Shaping an antibody Fv against an IS4/5 family transposase

A loop lysine, flanked by a glutamate and a tryptophan, was the most distinctive residue of this site on a putative IS4/5 family transposase from Burkholderiaceae. The binder was an antibody Fv. All structures and binding effects described here were computed, not measured.

Target sequence: MIKIPLSDDAWMHVEHLFREPQSPRGRPRRAPREILDAILWIQQSGEKWHRLPASFPPQQTCYARYIAWRRSGALERAIELLGTRQCGDGRA

Starting Fv: VH: QVQLQQSGPRLVRPSQTLSLTCAISGDSISSNTNWWNWIRQSPSRGLEWLGYTFVGYSSKNDYAVSVKSRITVNPDTSRNQFTLQLNSVTPEDTALYYCARESIAHGMDYWGQGTLVTVSS VL: QSALTQPASVSGSPGQSITISCTGTSSDIGDHDFVSWYQQHPDKAPKVLLYYVSERPSGVSSRFSGSKSGNTASLTISGLQAEDQADYHCSSYGSSNMLVFGGGTKLTVL

Predicted structure:
């Protein structure tokens, strides 16, 4: 089970899968991280997308990124990397 | 290829429990990405969602208000199937019952074959 | 009764386009895009045609398209064919965590 919201350390391990080509600087990287938080929250809670808490980015934005990242394989790879690290910690 | 195969009795007496099973092949009930639903259909009410089970890191069930006091949907991960139990049935529960997979992309993309259940003495 | 309102029937001739509406409240339709459409032939289970208002699953013809304006979602079928004769159902989520369906629309292809 992956801890949400992602810690800085957890995010750093998967950030490269979601890096925008033109601007890795302090502009909009928080959006990919917050969107990943929302996707993981949906998958782990069993809640439907229309129930996404307003504290996350807008549903339409999160859903569109979910579809794109699922299709590209980035989401599956990120979950795999986060699960390997978090699973060990979660057992403690 | 995902398939949902339904089984269970087609005739149930009033006041008894309606029990149906949906067996899943080609996918896992524990996928973290799918909701496993029961829906029924009758001429008077059309399609009516009854409830789902979700099996993931956290498990969750939810049920339609109209049946919430009488319904249970149970996953069985070892057999890769889920069941509907509807208690205290009346003739108004006569309907064609379907199980369906609801993907996280928000469609019921695979349905069982349907089971017509008659509630009658 | 259904929480989502659809016309009871529509008809069209081969090659024409038709549109089926699905109307609810702002919480049913207007405030989110989790609206789906299902096709159901006689004696068969429903089959998903569209989800998320306008997305088509693999294998669904581009003749089926969807849109939403205000509290109304619409299914448009272009280039009508005889096999399109079926019942069509919309679905969405209500103000609670309940999935709701429209009453269904019988499409007759003349």
């Amino acid at each position: 089970m992956i801890k949400i919201p992602l810690s800085d350390d957890a995010w750093m391990h998967v950030e490269h899968l979601f890096r925008e080509p033109q601007s890795p600087r302090g502009r909009p990287r928080r959006a990919p991280r917050e969107i990943l938080d929302a996707i993981l929250w949906i998958q782990q809670s069993g809640e439907k997308w229309h129930r996404l808490p307003a504290s996350f980015p807008p549903q339409q934005t999160c859903y569109a990124r979910y579809i794109a990242w699922r299709r590209s394989g980035a989401l599956e790879r990120a979950i795999e990397l986060l699960g390997t690290r978090q699973c060990g910690d979660g057992r403690a | 290829q995902v398939q949902l195969q339904q089984s269970g009795p087609r005739l149930v007496r009033p006041s008894q429990t309606l029990s149906l099973t949906c067996a899943i092949s080609g996918d896992s009930i524990s996928s973290n990405t799918n909701w496993w639903n029961w829906i029924r259909q009758s001429p008077s009410r059309g399609l009516e969602w009854l409830g789902y089970t979700f099996v993931g890191y956290s498990s969750k069930n939810d049920y339609a208000v109209s049946v919430k006091s009488r319904i249970t949907v149970n996953p069985d991960t070892s057999r890769n199937q889920f069941t509907l139990q509807l208690n205290s049935v009346t003739p108004e529960d006569t309907a064609l019952y379907y199980c369906a997979r609801e993907s996280i992309a928000h469609g019921m993309d695979y349905w069982g074959q349907g089971t017509l259940v008659t509630v009658s003495s | 009764q259904s929480a989502l309102t659809q016309p009871a029937s529509v008809s069209g001739s081969p090659g024409q386009s038709i549109t089926i509406s699905c109307t609810g409240t702002s919480s049913d339709i207007g405030d989110h895009d989790f609206v789906s459409w299902y096709q159901q032939h006689p004696d068969k289970a429903p089959k998903v045609l569209l989800y998320y208002v306008s997305e088509r699953p693999s294998g669904v013809s581009s003749r089926f398209s969807g849109s939403k304006s205000g509290n109304t979602a619409s299914l448009t079928i272009s280039g009508l064919q005889a096999e399109d004769q079926a019942d069509y159902h919309c679905s969405s989520y209500g103000s609670s965590n309940m999935l709701v369906f429209g009453g269904g629309t019988k499409l007759t292809v003349l």

Numbering runs sequentially along each chain, not by an antibody scheme. Binder residues are marked heavy or light, and all others belong to the target.

At the start, that lysine, Lys48, formed a salt bridge with heavy Glu102 and lay against heavy Trp35, heavy Tyr52 and light Tyr93. CDR-H2 followed the stretch from Gln44 to Glu47, while CDR-H3 and light Phe34 met Trp49 and Tyr63. Each step was compared with the reference, meaning the best design so far.

Step 1 combined heavy S58H, heavy H106W and light Y93V, and predicted binding was far weaker. In the reference, heavy Ser58 had hydrogen-bonded to the Gln44 backbone, heavy His106 had rested on Trp49 and Tyr63, and light Tyr93 had touched His50 and hydrogen-bonded to Lys48. The variant could not be placed reliably on the target, so its contacts were unknown and no single edit could be blamed.

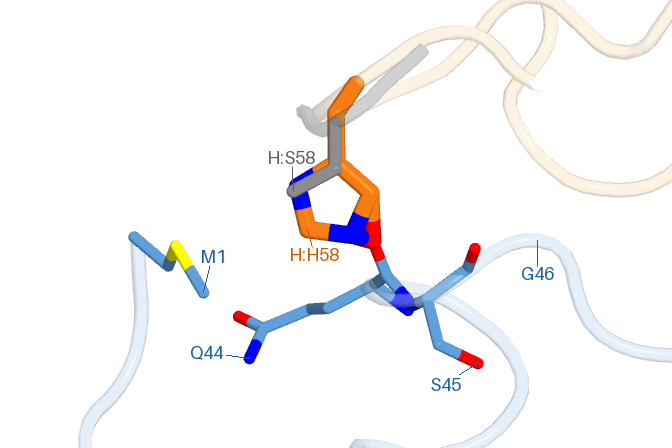
Heavy S58H near Met1, Gln44, Ser45 and Gly46, with the old side chain in gray, the new one in orange and target residues in blue. Only one of the repeated predictions is pictured each time, with dashes for its possible hydrogen bonds; the description keeps to bonds found in a majority of the models.

Step 2 tried heavy W35Y in CDR-H1, and the ranking was essentially unchanged. Both rings lay against Gly46 and Lys48 and hydrogen-bonded to the Gly46 backbone, with tyrosine also reaching the Glu47 backbone. Either aromatic side chain with a polar group apparently served, and the starting design remained the reference.

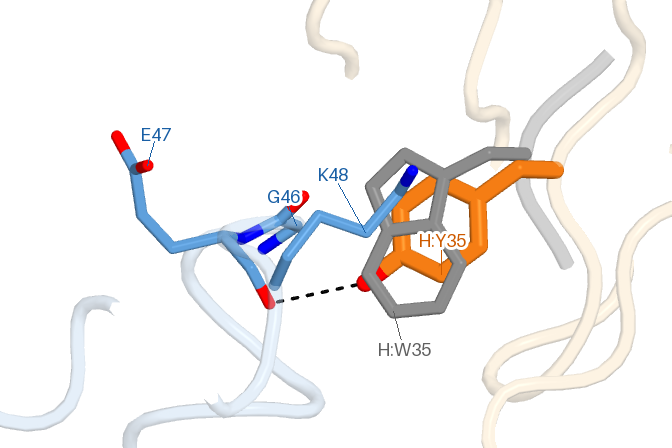
Heavy W35Y beside target Gly46, Glu47 and Lys48.

Step 3 joined heavy W35Y with heavy F54Y and light M98P, and the design ranked higher. Heavy Tyr35 kept the packing on Gly46 and Lys48, with its backbone partner now Glu47. Heavy Phe54 had touched only Gly46, whereas tyrosine also met Gln43 and offered a hydroxyl to its backbone. Light Met98 had made no lasting contact, but proline settled against Lys48.

Nearby, heavy Tyr52 gained a hydrogen bond to the Gly46 backbone, although heavy Tyr57 left Met1 and heavy Asp62 approached the like-charged Glu47. Since heavy W35Y alone had been neutral, the gain probably involved one or both of the other edits. All three were carried forward.

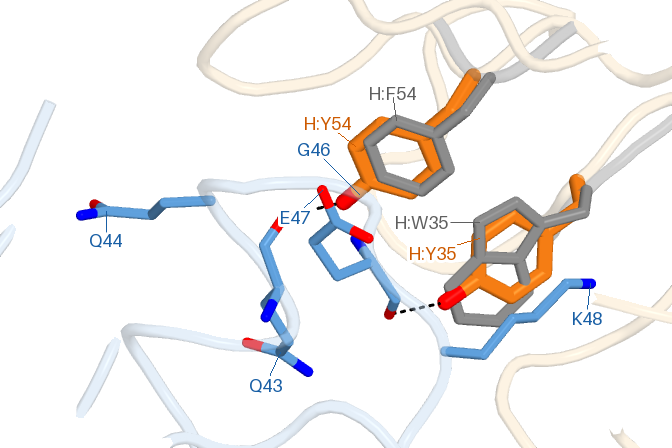
Heavy W35Y and F54Y with target Gln43, Gln44, Gly46, Glu47 and Lys48.

Step 4 introduced light S54N, and the predicted effect was neutral. Neither side chain at this CDR-L2 position held a contact with the target, and the edit was not kept.

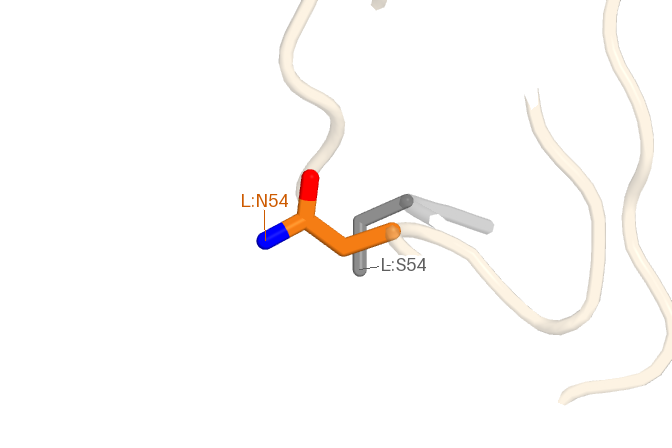
Light S54N, with no target residue near enough to be drawn.

In step 5, heavy N32Y left predicted binding about the same. The asparagine in CDR-H1 had only grazed Gln43, while tyrosine lay against both Gln43 and Ile79. Extra contact with these helical residues brought no evident benefit, so the reference stood.

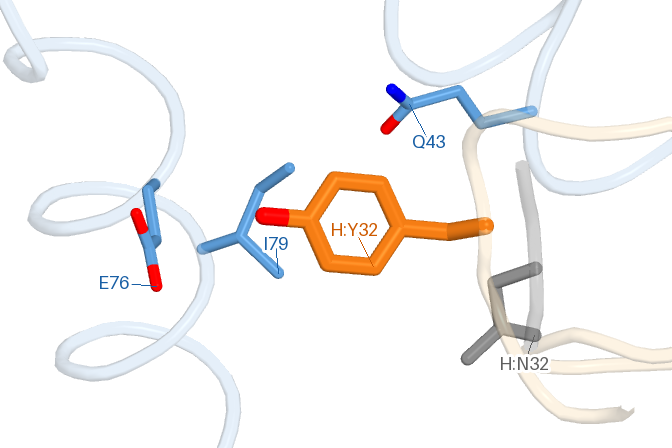
Heavy N32Y with target Gln43, Glu76 and Ile79.

Step 6 made light P57E in CDR-L2, which was favored by the calculation. Neither proline nor glutamate engaged the target steadily, so the contacts did not explain the gain. The edit became part of the reference.

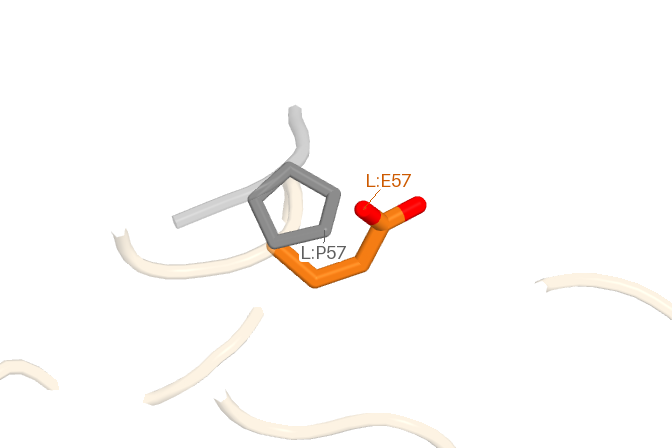
Light P57E, with no target residue within drawing range.

Step 7 brought together heavy Y35W, light G30E and light N97S, and the predicted effect was negative. The restored tryptophan gave up Glu47 and hydrogen-bonded to the Gly46 backbone instead. Light Ser97 lost the asparagine's faint touch on Arg51, and light position 30 had no stable contact before or after. Tryptophan and tyrosine had ranked alike in step 2, which cast some suspicion on the light edits, but the surrounding residues had since changed. The cause stayed unresolved, and the set was dropped.

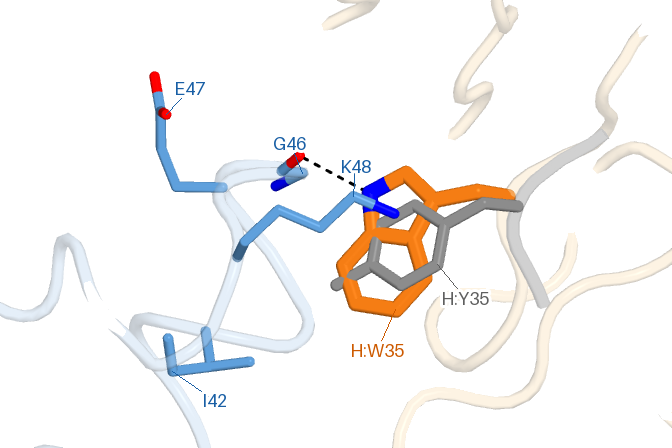
Heavy Y35W among target Ile42, Gly46, Glu47 and Lys48.

Step 8 tested heavy Y52N in CDR-H2, and it ranked level with the reference. Asparagine lost the hydrogen bond to the Gly46 backbone and scarcely reached Lys48. Heavy Tyr35 picked up a bond to that same backbone, which may have compensated. The tyrosine was retained.

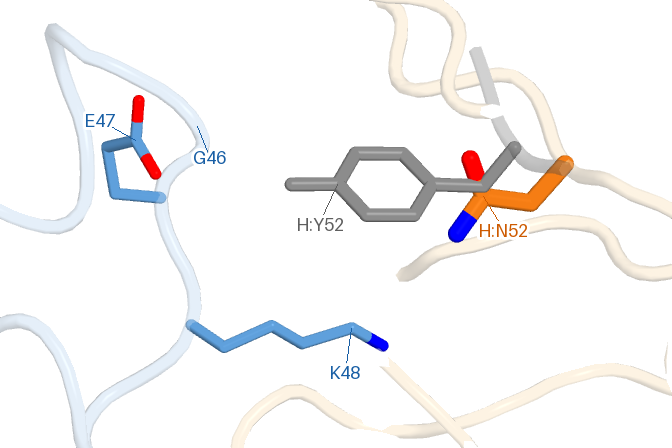
Heavy Y52N facing target Gly46, Glu47 and Lys48.

With heavy Y35E in step 9, predicted binding was weaker. Glutamate formed a salt bridge with Lys48 but surrendered the ring's packing across Gly46, Glu47 and Lys48, along with its bond to the Glu47 backbone. CDR-H3 also rearranged, gaining hydrogen bonds while heavy Ile104 lost its packing against Trp49 and Tyr66. With heavy Glu102 already paired to the lysine, another acid was probably worth less than a ring covering the loop. The edit was discarded.

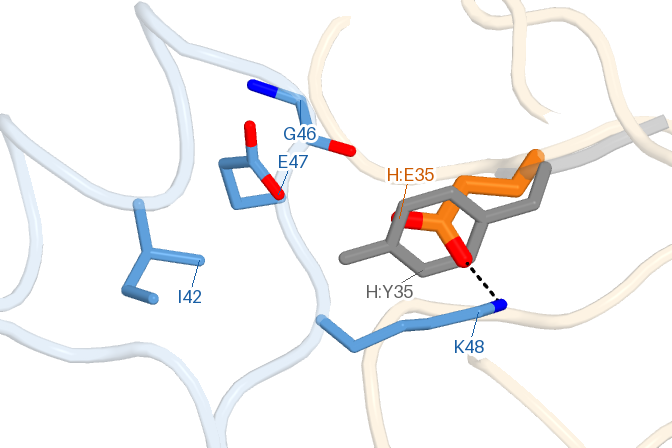
Heavy Y35E with target Ile42, Gly46, Glu47 and Lys48.

Step 10, light H32Y in CDR-L1, was disfavored by the calculation. Histidine had rested on His50, and tyrosine kept that contact while adding Gln59. The contacts gave no clear reason for the loss, though the larger ring may have fitted less comfortably. Histidine stayed.

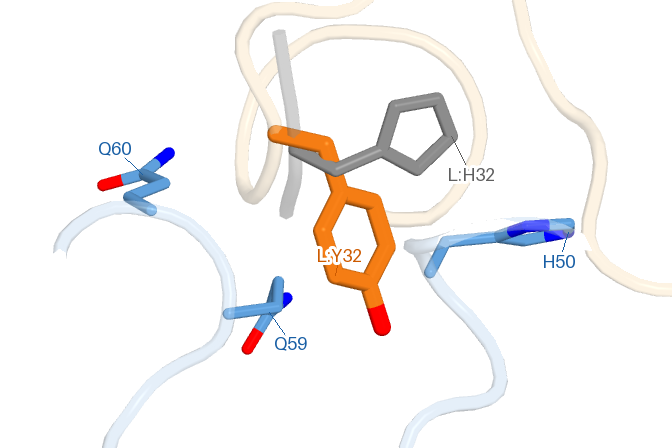
Light H32Y next to target His50, Gln59 and Gln60.

Step 11 made heavy H106T in CDR-H3, and predicted binding was stronger. By then the histidine no longer lay on Trp49 and Tyr63 and only brushed Arg70, and threonine made no persistent contact. Heavy Ile104 exchanged its packing on Trp49 for a hydrogen bond from its own backbone to that residue, and light Phe34 lost His50. The benefit was presumably indirect, perhaps because a smaller side chain let the loop settle differently. This design became the reference.

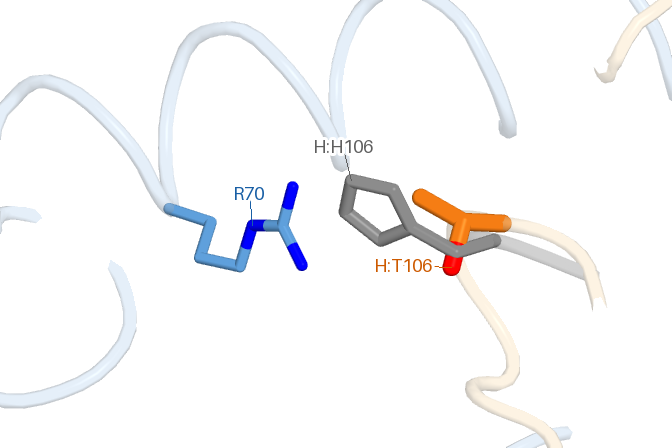
Heavy H106T near target Arg70.

In step 12, heavy Y57V made no appreciable difference to the ranking. This CDR-H2 tyrosine had touched Met1 and Gln44, while valine touched only Met1. The ring's contact with Gln44 therefore seemed dispensable, though the edit was not adopted.

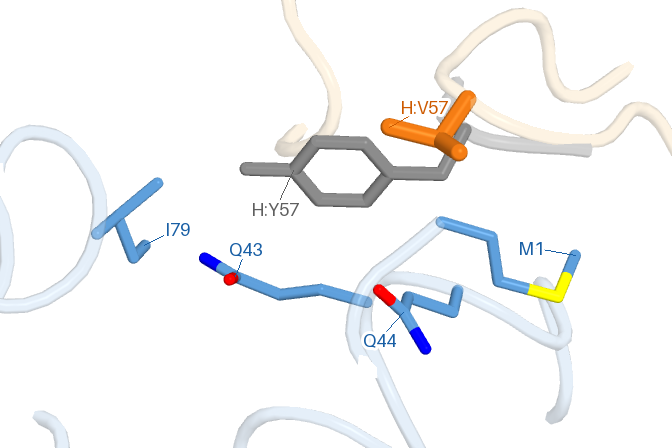
Heavy Y57V with target Met1, Gln43, Gln44 and Ile79.

Step 13 combined heavy Y57F, heavy S58Q and light P98M, and the design ranked far lower. Phenylalanine preserved the contacts with Met1 and Gln44. Glutamine, however, lost the serine's hydrogen bond to the Gln44 backbone and merely skimmed the surface, and methionine lost the proline's contact with Lys48. A salt bridge between heavy Asp62 and Arg51 also disappeared. The serine and proline replacements were the likelier causes, although neither was tested alone, and the reference was unchanged.

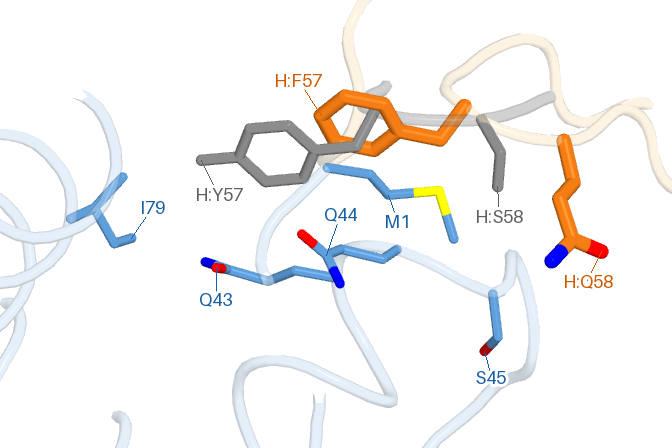
Heavy Y57F and S58Q with target Met1, Gln43, Gln44, Ser45 and Ile79.

Step 14 tried heavy Y57S, and predicted binding held about steady. Like valine, serine kept Met1 and released Gln44, supporting the view that this position did not need a ring. Tyrosine remained in place.

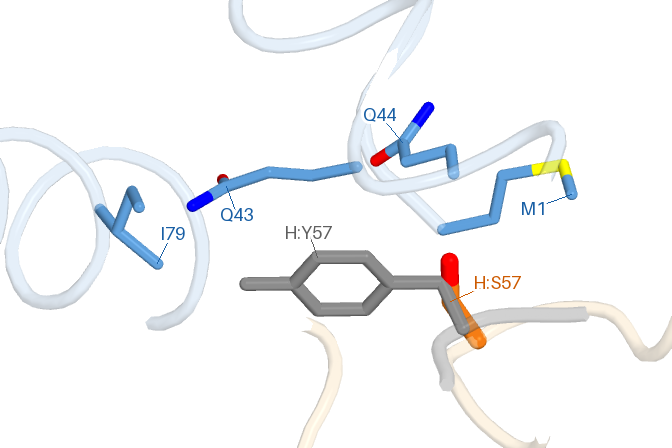
Heavy Y57S beside target Met1, Gln43, Gln44 and Ile79.

Step 15 introduced light H32Q, which the calculation neither favored nor disfavored. Glutamine gave up His50 for glancing contacts with Gln59 and Gln60, and was not kept. Read with step 10, this suggested that avoiding bulk mattered more here than touching His50.

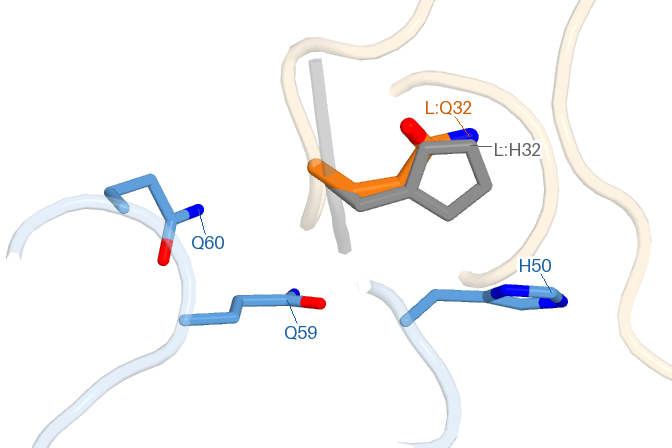
Light H32Q with target His50, Gln59 and Gln60.

The best design overall was the reference set in step 11, carrying heavy W35Y, F54Y and H106T with light P57E and M98P. It ranked far higher than the start, and its interface was predicted with confidence.

Final Fv: VH: QVQLQQSGPRLVRPSQTLSLTCAISGDSISSNTNYWNWIRQSPSRGLEWLGYTYVGYSSKNDYAVSVKSRITVNPDTSRNQFTLQLNSVTPEDTALYYCARESIATGMDYWGQGTLVTVSS VL: QSALTQPASVSGSPGQSITISCTGTSSDIGDHDFVSWYQQHPDKAPKVLLYYVSERESGVSSRFSGSKSGNTASLTISGLQAEDQADYHCSSYGSSNPLVFGGGTKLTVL

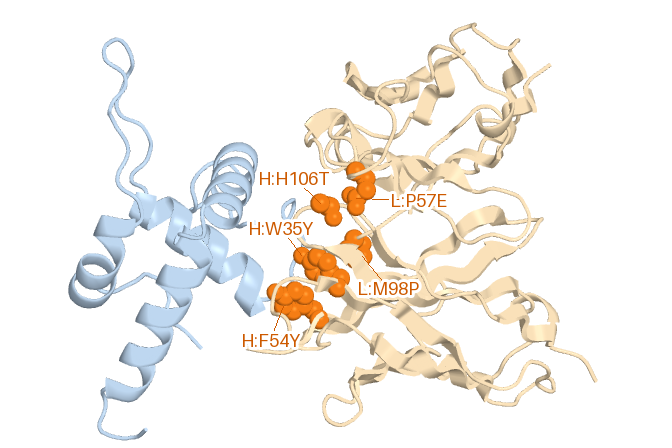
The whole final complex, with the target in pale blue, the binder in pale orange and the side chains that differ from the start as orange spheres.

Taken together, the predictions favored a binder that enclosed Lys48 and hydrogen-bonded to the backbone leading up to it. Heavy Glu102 supplied the countercharge, while heavy Tyr35, heavy Tyr52, light Tyr93 and light Pro98 supplied the packing. The hydroxyls of heavy Tyr54, Ser58, Tyr52 and Tyr35 met the backbone at Gln43, Gln44, Gly46 and Glu47, respectively. Of these positions, heavy 35 had the most direct evidence for needing a ring, whereas heavy 52 tolerated asparagine. Heavy Lys60 and Asp62 paired with Glu47 and Arg51, and heavy Ile104, heavy Ala105, light Phe34 and light Tyr52 engaged the aromatic patch of Trp49, Tyr63 and Tyr66, although none of these was varied.

The predictions also preferred threonine to histidine at heavy 106 and, for unexplained reasons, glutamate to proline at light 57, while heavy 57 accepted small side chains. They argued against an acid at heavy 35 and a tyrosine at light 32. Less certainly, because the evidence came from combined edits, they favored keeping a small serine at heavy 58, tyrosine at light 93 and proline at light 98.